# Substitutions in an antibody Fv against a bacterial protein

The target was the bacterial Large polyvalent protein associated domain-containing protein.

Target sequence: MTDQILSGIVCSVQLDDETKENSLVADFREGWSTVYIVKECENYYEFVNDQFPTCETQLNVTGDGPTPQKHATEDLQLMAEIMIHFMQTGMVYPDCTWEHTIH

Starting Fv, numbered sequentially along each chain: VH: EVQLVQSGAEVKKPGESLKISCRGSGYDFTYYGIGWVRQMPGKGLEWMGIIYPSNSRTRYSPSFQGQVTISADKSINTAYLQWSSLKASDTAMYYCARVSFSFAELAYAFDYWGQGTLVTVSS VL: DIQMTQSPSSLSASVGDRVTITCRASQSILFLLNWYQQKPGKTPKLLIYAASSLQSGVPSRFSGSGSGTDFTLTISSLQPEDFATYYCQQFTSPESISFGQGTKVEIK

Predicted complex (target, then binder):
Amino acid sequence: MTDQILSGIVCSVQLDDETKENSLVADFREGWSTVYIVKECENYYEFVNDQFPTCETQLNVTGDGPTPQKHATEDLQLMAEIMIHFMQTGMVYPDCTWEHTIH
Amino acid sequence: EVQLVQSGAEVKKPGESLKISCRGSGYDFTYYGIGWVRQMPGKGLEWMGIIYPSNSRTRYSPSFQGQVTISADKSINTAYLQWSSLKASDTAMYYCARVSFSFAELAYAFDYWGQGTLVTVSS
Amino acid sequence: DIQMTQSPSSLSASVGDRVTITCRASQSILFLLNWYQQKPGKTPKLLIYAASSLQSGVPSRFSGSGSGTDFTLTISSLQPEDFATYYCQQFTSPESISFGQGTKVEIK
């Protein structure tokens, strides 16, 4: 359950649809979480924290490099809603903010 | 050890107000939700509503919307269920339960339950 | 709202029997189905979450299966302490939670 995140047993989750064109990647580290969603291979949606939407404080959430605090959250309930919404619908969660880029 | 400890049994008259409590311990109260479940005498379990104490986000079952108020005080790790005017039909056992989400299984559950609060409403 | 219907409403079985309880959702809930046990006069206890995942401390004779609308709880070898009422629950979101009406298991 949530204890697996808090203990460090689970630190990264990836969800793919059958085509692998749409995916969600979530990372968890030291109380912080981040998530992004890829749609149709090239549309990237990066989570934006509405409490700190411009905060550039650098965090280590992914283990692969810094994450600005504006792209991170301590709210595990919100992370759960984002992930279950994507699992059920394949879409970004509409009740939070996303930064859309095309790669 | 995770524990949810509820306030004691209540005997009330119709029209009286009531606020019962659920105190969480053994875990970080702000990482989990609290759900309230009613069980009428000899009947099954009924979900009433849920609160996330970290941001006070609250959801009610349609059957209980407007009938009760769910709240929390995260500074004392406590959730509340409240009636402004009790009815005899409110006689039941009321449970609180901790809401957990498995990030590995992508699923919610009520993983720990309080001992229940018996509320008796009679004239 | 999503309605959950359990079958049977009650059953009697002997120690050692395989017991099967079913739960049907009025629409697909994927695998978002939980099972709870409530012994007489006691607090409910989580047995199974996510249709088939066993909660910590629950004996391995309990198992869950199914997805979509049809789900099954199985007790492989019924024990005297399994005398209880069993509830299924859909929990698809914090806004959508409902229980089945319960299945009472009595031991002969």

All complexes described here were modeled, and the binding outcomes drawn from them are predictions, not measurements.

## The base and tip of CDR-H3

The starting Fv served as the reference, the best design so far. The first variant, VH D111L, was predicted to be severely damaging. VH Asp111 had only grazed target Met1, yet with leucine the antibody could not be placed reliably. So faint a contact did not explain the result.

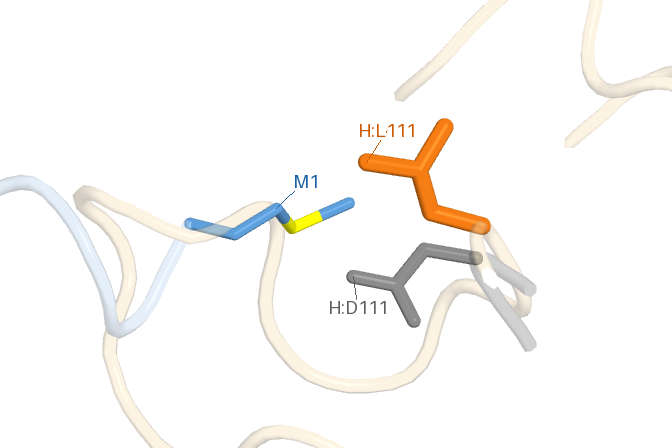
VH D111L overlaid on the reference pose, with the old side chain gray, the new one orange and target Met1 blue. Throughout, dashed lines are the polar contacts of just the one model drawn; the description keeps to bonds found in a majority of the models.

The VH L106G variant was expected to be a much weaker binder. VH Leu106 had rested against a hydrophobic patch formed by target Leu15, Met83 and Met87. Glycine has no side chain to cover that patch, which may be why no convincing complex emerged.

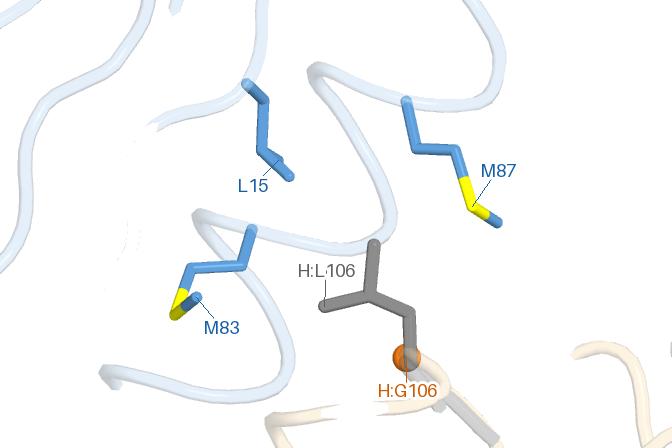
VH L106G overlaid on the reference pose, with target Leu15, Met83 and Met87.

VH L106Y was also predicted to be very harmful, and its binding geometry was uncertain. Tyrosine offers plenty of nonpolar surface, but it is longer and more rigid than leucine and ends in a hydroxyl. The patch therefore seemed to select for shape as well as hydrophobicity.

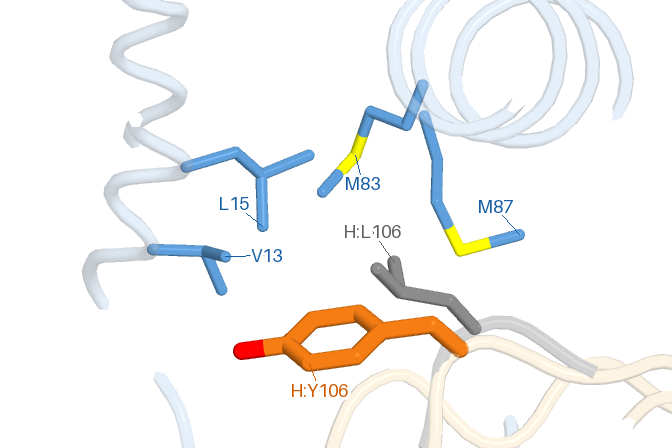
VH L106Y overlaid on the reference pose, with target Val13, Leu15, Met83 and Met87.

Pairing VH L106I with VL P94F was predicted to be strongly damaging. Isoleucine has leucine's volume but branches closer to the backbone, which might alter its fit on the same patch. VL Pro94, in CDR-L3, had made no lasting target contact. The variant gave no dependable pose, and the effects of its substitutions could not be separated.

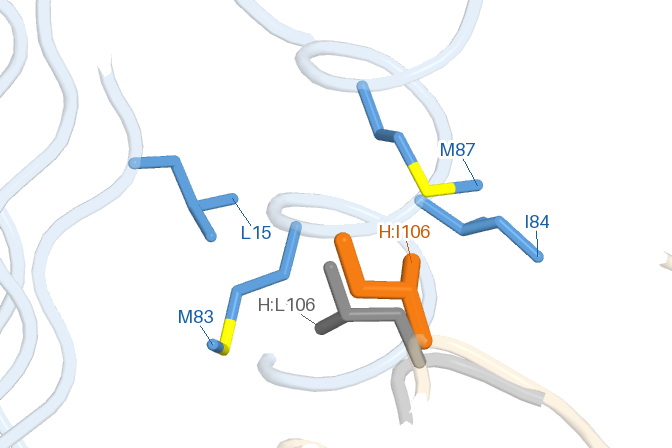
VH L106I overlaid on the reference pose, with target Leu15, Met83, Ile84 and Met87.

With VH F103R, the Fv was expected to be a far weaker binder. VH Phe103 had occupied a pocket lined by target Ile5, Phe28, Leu76, Met79, Ala80 and Met83. The variant could not be positioned with confidence, plausibly because burying a charge among nonpolar side chains is costly.

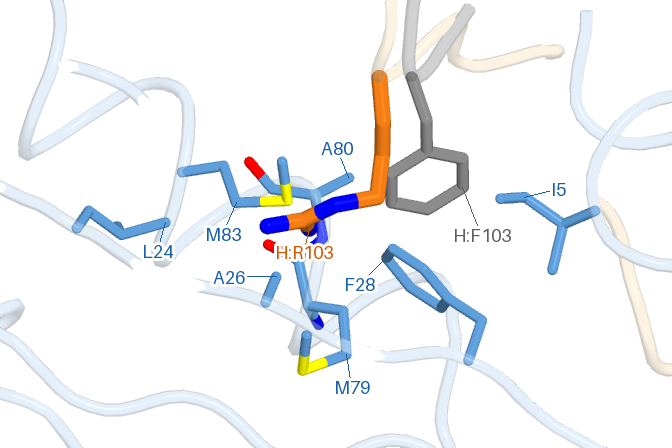
VH F103R overlaid on the reference pose, with target residues including Ile5, Phe28, Met79 and Met83.

The combination of VH R57H, VH F103W and VL P94L was predicted to be highly harmful, and it left the pose unresolved. It removed VH Arg57, which had formed a salt bridge from CDR-H2 to target Glu81, and enlarged the ring that had filled the pocket. Tryptophan may have been too bulky, although it was not tested alone.

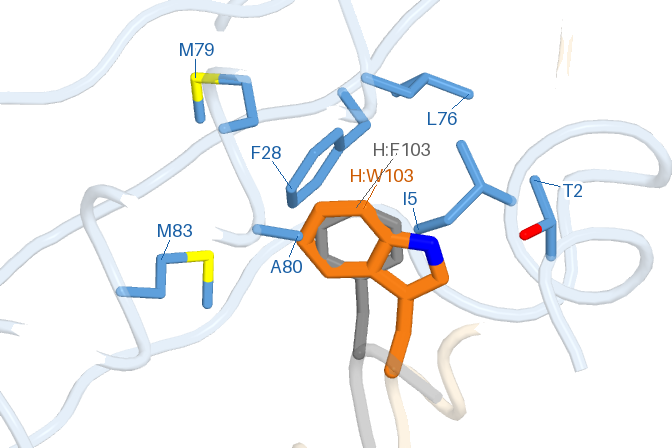
VH F103W with target residues including Ile5, Phe28, Leu76 and Met83.

## The hydrophobic pocket and the helix beside it

A variant carrying VH R57Y, VH Y108A and VL Y49D was expected to be a much weaker binder. In the reference, VH Arg57 had paired with target Glu81, VH Tyr108 had covered Ala80 and Ile84 on the same target helix, and the framework residue VL Tyr49 had touched target Met1. With all these side chains replaced, no trustworthy complex remained to show which mattered most.

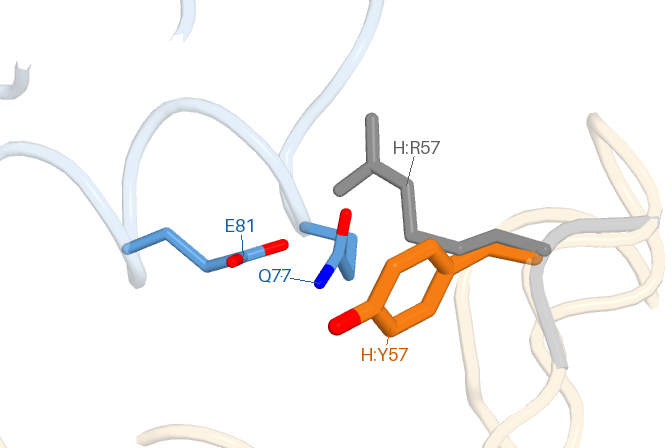
VH R57Y overlaid on the reference pose, with target Gln77 and Glu81.

On its own, VH F103L was predicted to be severely damaging. Leucine kept the position hydrophobic, yet the binding mode became uncertain. Read alongside the arginine and tryptophan variants, this suggested that the pocket suited the particular size and flat ring of phenylalanine.

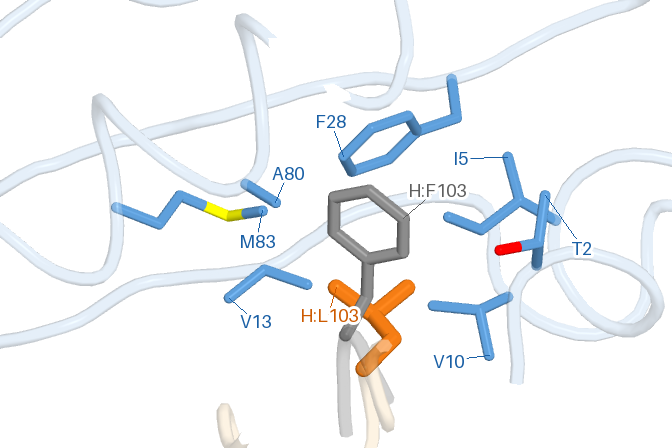
VH F103L with target residues including Ile5, Phe28, Ala80 and Met83.

Together, VH A107S, VL F31Y and VL P94F were predicted to be advantageous, and this variant became the reference. VL Phe94 lay against target Gln77 and Glu81 and hydrogen-bonded to Glu81 through its own backbone, where proline had made no stable contact. VH Ser107 newly brushed target Ile84, while VL Tyr31 kept phenylalanine's contact with target Met87.

Elsewhere, VH Tyr108 gained packing and a hydrogen bond with target Glu81, and VH Asn55 reached target Asp75. VH Arg57 gave up its bridge to target Glu81, and VH Ser100 lost its hydrogen bonds to target Thr2. The new CDR-L3 contacts may have contributed, but VL P94F was never isolated and had also appeared in two poorly ranked combinations.

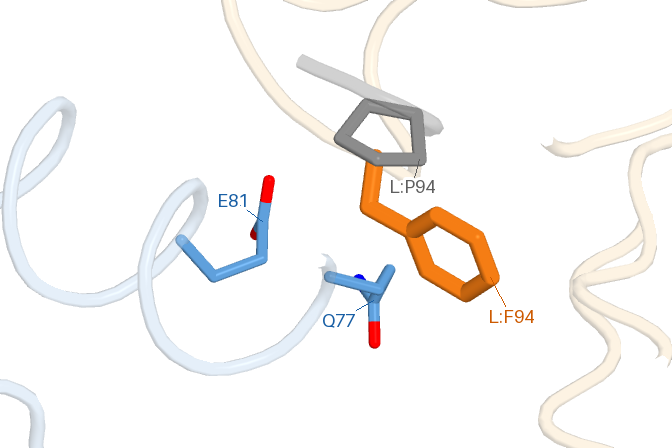
VL P94F with target Gln77 and Glu81.

Against this new reference, VH Y108L was predicted to be harmful. Leucine still touched target Ile84, but lost tyrosine's packing on target Ala80 and Glu81 and its hydrogen bond to the latter. VL Leu32 also lost contact with target Ile84 and Gln88. New salt bridges from VH Arg57 and Arg59 to target Glu81 apparently did not make up for the reduced coverage of the helix.

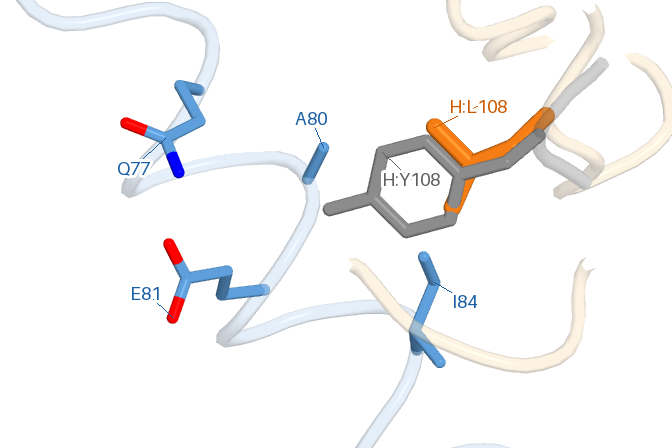
VH Y108L with target Gln77, Ala80, Glu81 and Ile84.

## The target's N-terminus and helical face

Combining VH Y52I, VH R57P and VH F101Y was expected to give a far weaker binder. In the reference, VH Tyr52 and Arg57 both met target Gln77, and the arginine also formed a salt bridge with target Asp75. VH Phe101 hydrogen-bonded through its backbone to target Thr2 while leaning on target Ala80 and Ile84. The variant had no reliable pose, so the cause could have lain in either loop.

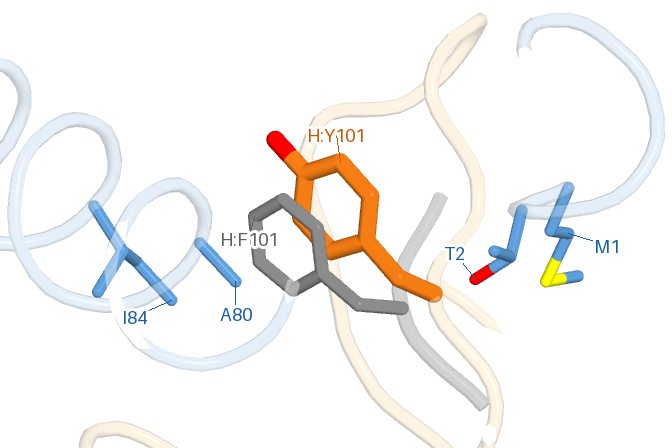
VH F101Y overlaid on the reference pose, with target Met1, Thr2, Ala80 and Ile84.

VH Y52S, VH L106Y and VL T92M were jointly predicted to be very damaging, again without a well-defined complex. VH Tyr52 had contacted target Gln77, and the backbone of VL Thr92 had hydrogen-bonded to target Gln88. The earlier result for VH L106Y alone made it a likely contributor, so little could be learned about its companions.

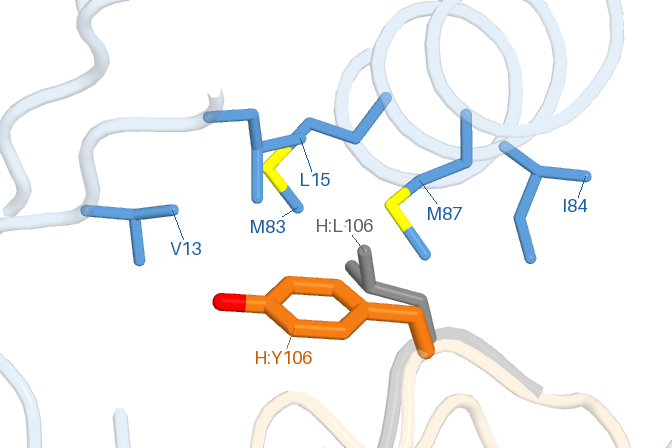
VH L106Y with target Val13, Leu15, Met83, Ile84 and Met87.

The VH Y108E variant was expected to be a weaker binder. Like leucine, glutamate retained only the contact with target Ile84, and VL Phe94 lost its backbone hydrogen bond to target Glu81. Repulsion from that acidic residue was possible, but loss of tyrosine's ring and hydroxyl would account for both the glutamate and leucine results.

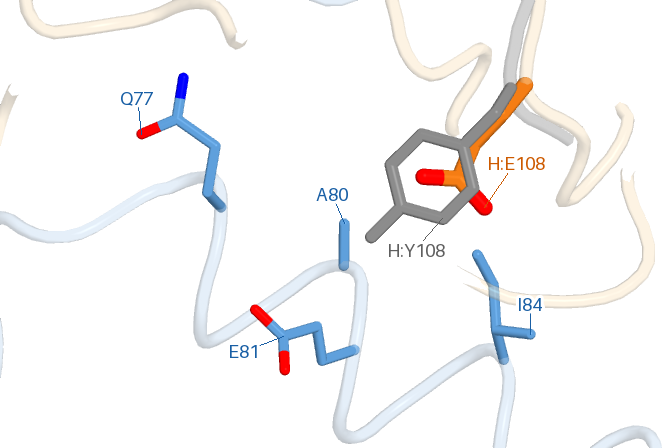
VH Y108E with target Gln77, Ala80, Glu81 and Ile84.

Introducing VH A104E, VH L106I and VL Y31N was predicted to be strongly harmful. VH Glu104 only skimmed target Met1 and Gln4, much as alanine had skimmed Gln4, and VL Asn31 lost tyrosine's contact with target Met87. VH Ile106 kept leucine's partners and added target Ile84, but VH Phe103 no longer packed against target Leu76 and Met79. One reading is that contacts can survive at a substituted position while a neighbor becomes less well seated.

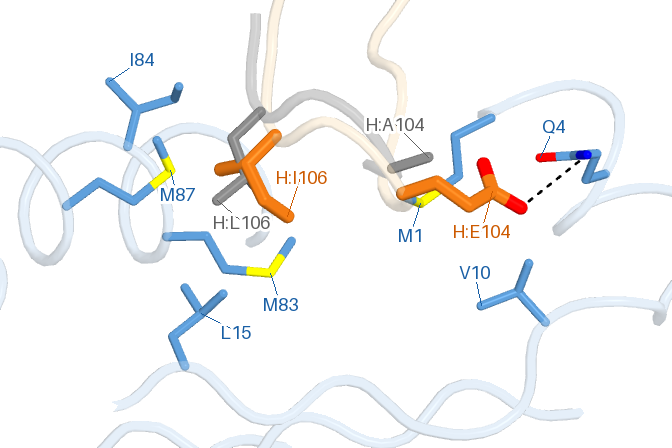
VH L106I and VH A104E with target residues including Met1, Gln4, Leu15, Met83 and Met87.

## CDR-H2 and the neighboring loops

VH Y52N was predicted to be helpful and was carried into the reference. Asparagine preserved tyrosine's contact with target Gln77 and added a hydrogen bond to target Asp75, suggesting that a short amide suited this polar edge. The backbone of VH Tyr31 also gained a hydrogen bond to target Gln77, VH Tyr32 reached target Leu6, and VH Ser54 replaced VH Asn55 in packing against target Asp75. The predicted gain came despite VH Tyr108 losing its contacts with target Glu81.

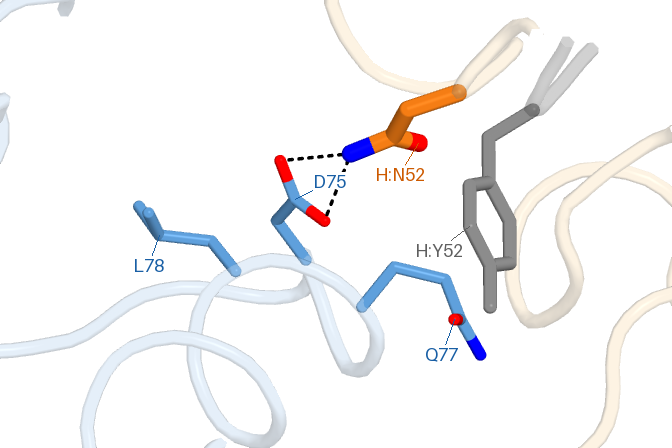
VH Y52N with target Asp75, Gln77 and Leu78.

Adding VH P53I and VH A104T was expected to give a stronger binder, and both were kept in the reference. VH Thr104 packed against target Val10, whereas alanine had merely grazed target Gln4, and VH Tyr31 picked up target Gly31. Threonine's small branched side chain plausibly extended the packing of CDR-H3. Neither residue at VH 53 held a target contact, but an effect on loop shape could not be excluded.

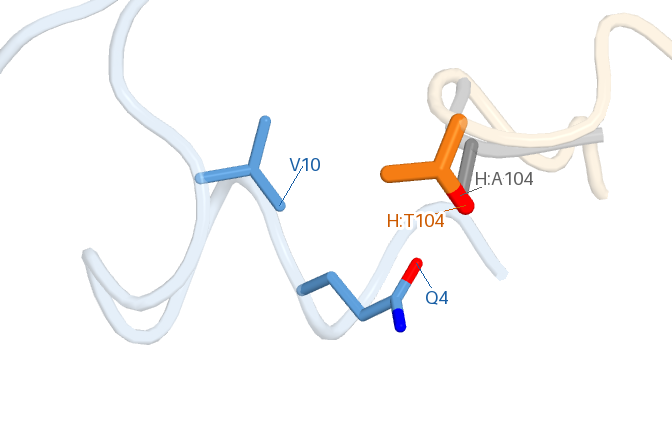
VH A104T with target Gln4 and Val10.

The set of VH Y31G, VH R57K and VH L106I was predicted to be severely damaging. VH Tyr31 had covered target Leu6, Gly31, Glu74 and Leu76, while VH Arg57 had by then formed a hydrogen bond with target Tyr93 and a salt bridge with target Asp95. Neither replacement held a contact, and VH Ile106 kept only target Met83. The antibody also shifted on the target, so these losses could not be assigned to any single substitution.

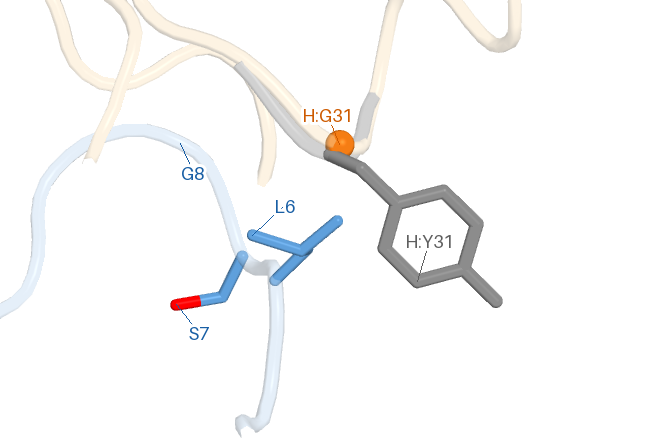
VH Y31G with target Leu6, Ser7 and Gly8, showing the reference Fv overlaid on the variant's pose.

## The interface as a whole

The best design carried VH Y52N, P53I, A104T and A107S with VL F31Y and P94F. Its interface was modeled with confidence, and it was expected to be a much stronger binder than the starting Fv.

Final sequence: VH: EVQLVQSGAEVKKPGESLKISCRGSGYDFTYYGIGWVRQMPGKGLEWMGIINISNSRTRYSPSFQGQVTISADKSINTAYLQWSSLKASDTAMYYCARVSFSFTELSYAFDYWGQGTLVTVSS VL: DIQMTQSPSSLSASVGDRVTITCRASQSILYLLNWYQQKPGKTPKLLIYAASSLQSGVPSRFSGSGSGTDFTLTISSLQPEDFATYYCQQFTSFESISFGQGTKVEIK

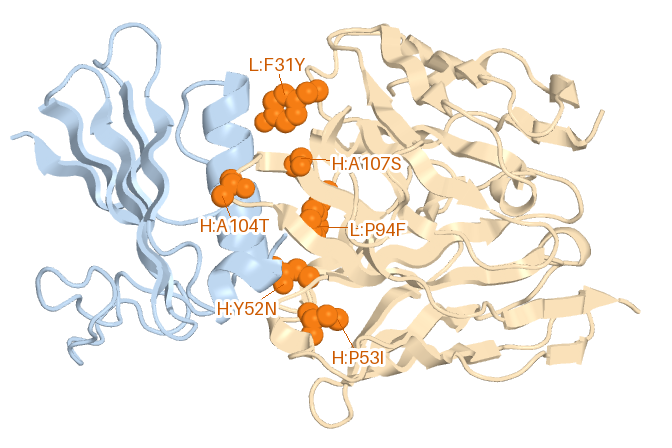
The final complex, with the target pale blue, the Fv pale orange and the side chains that differ from the start as orange spheres.

The predictions favored a closely fitted hydrophobic CDR-H3: phenylalanine at VH 103 in the target's pocket, leucine at VH 106 against target Leu15, Met83 and Met87, and tyrosine at VH 108 over target Ala80 and Ile84. At the polar edge, they favored asparagine at VH 52, hydrogen-bonded to target Asp75. Support for VH Thr104 and VL Phe94, and for retaining VH Tyr31, Arg57 and Phe101, was less direct because it came from combined substitutions.

The changes to avoid, by these predictions, were shrinking, enlarging or reshaping the side chains at VH 103 and 106, putting charge in the pocket, removing the ring at VH 108, and replacing VH Asp111 with leucine. Every predicted gain left those central residues intact and adjusted the contacts around them.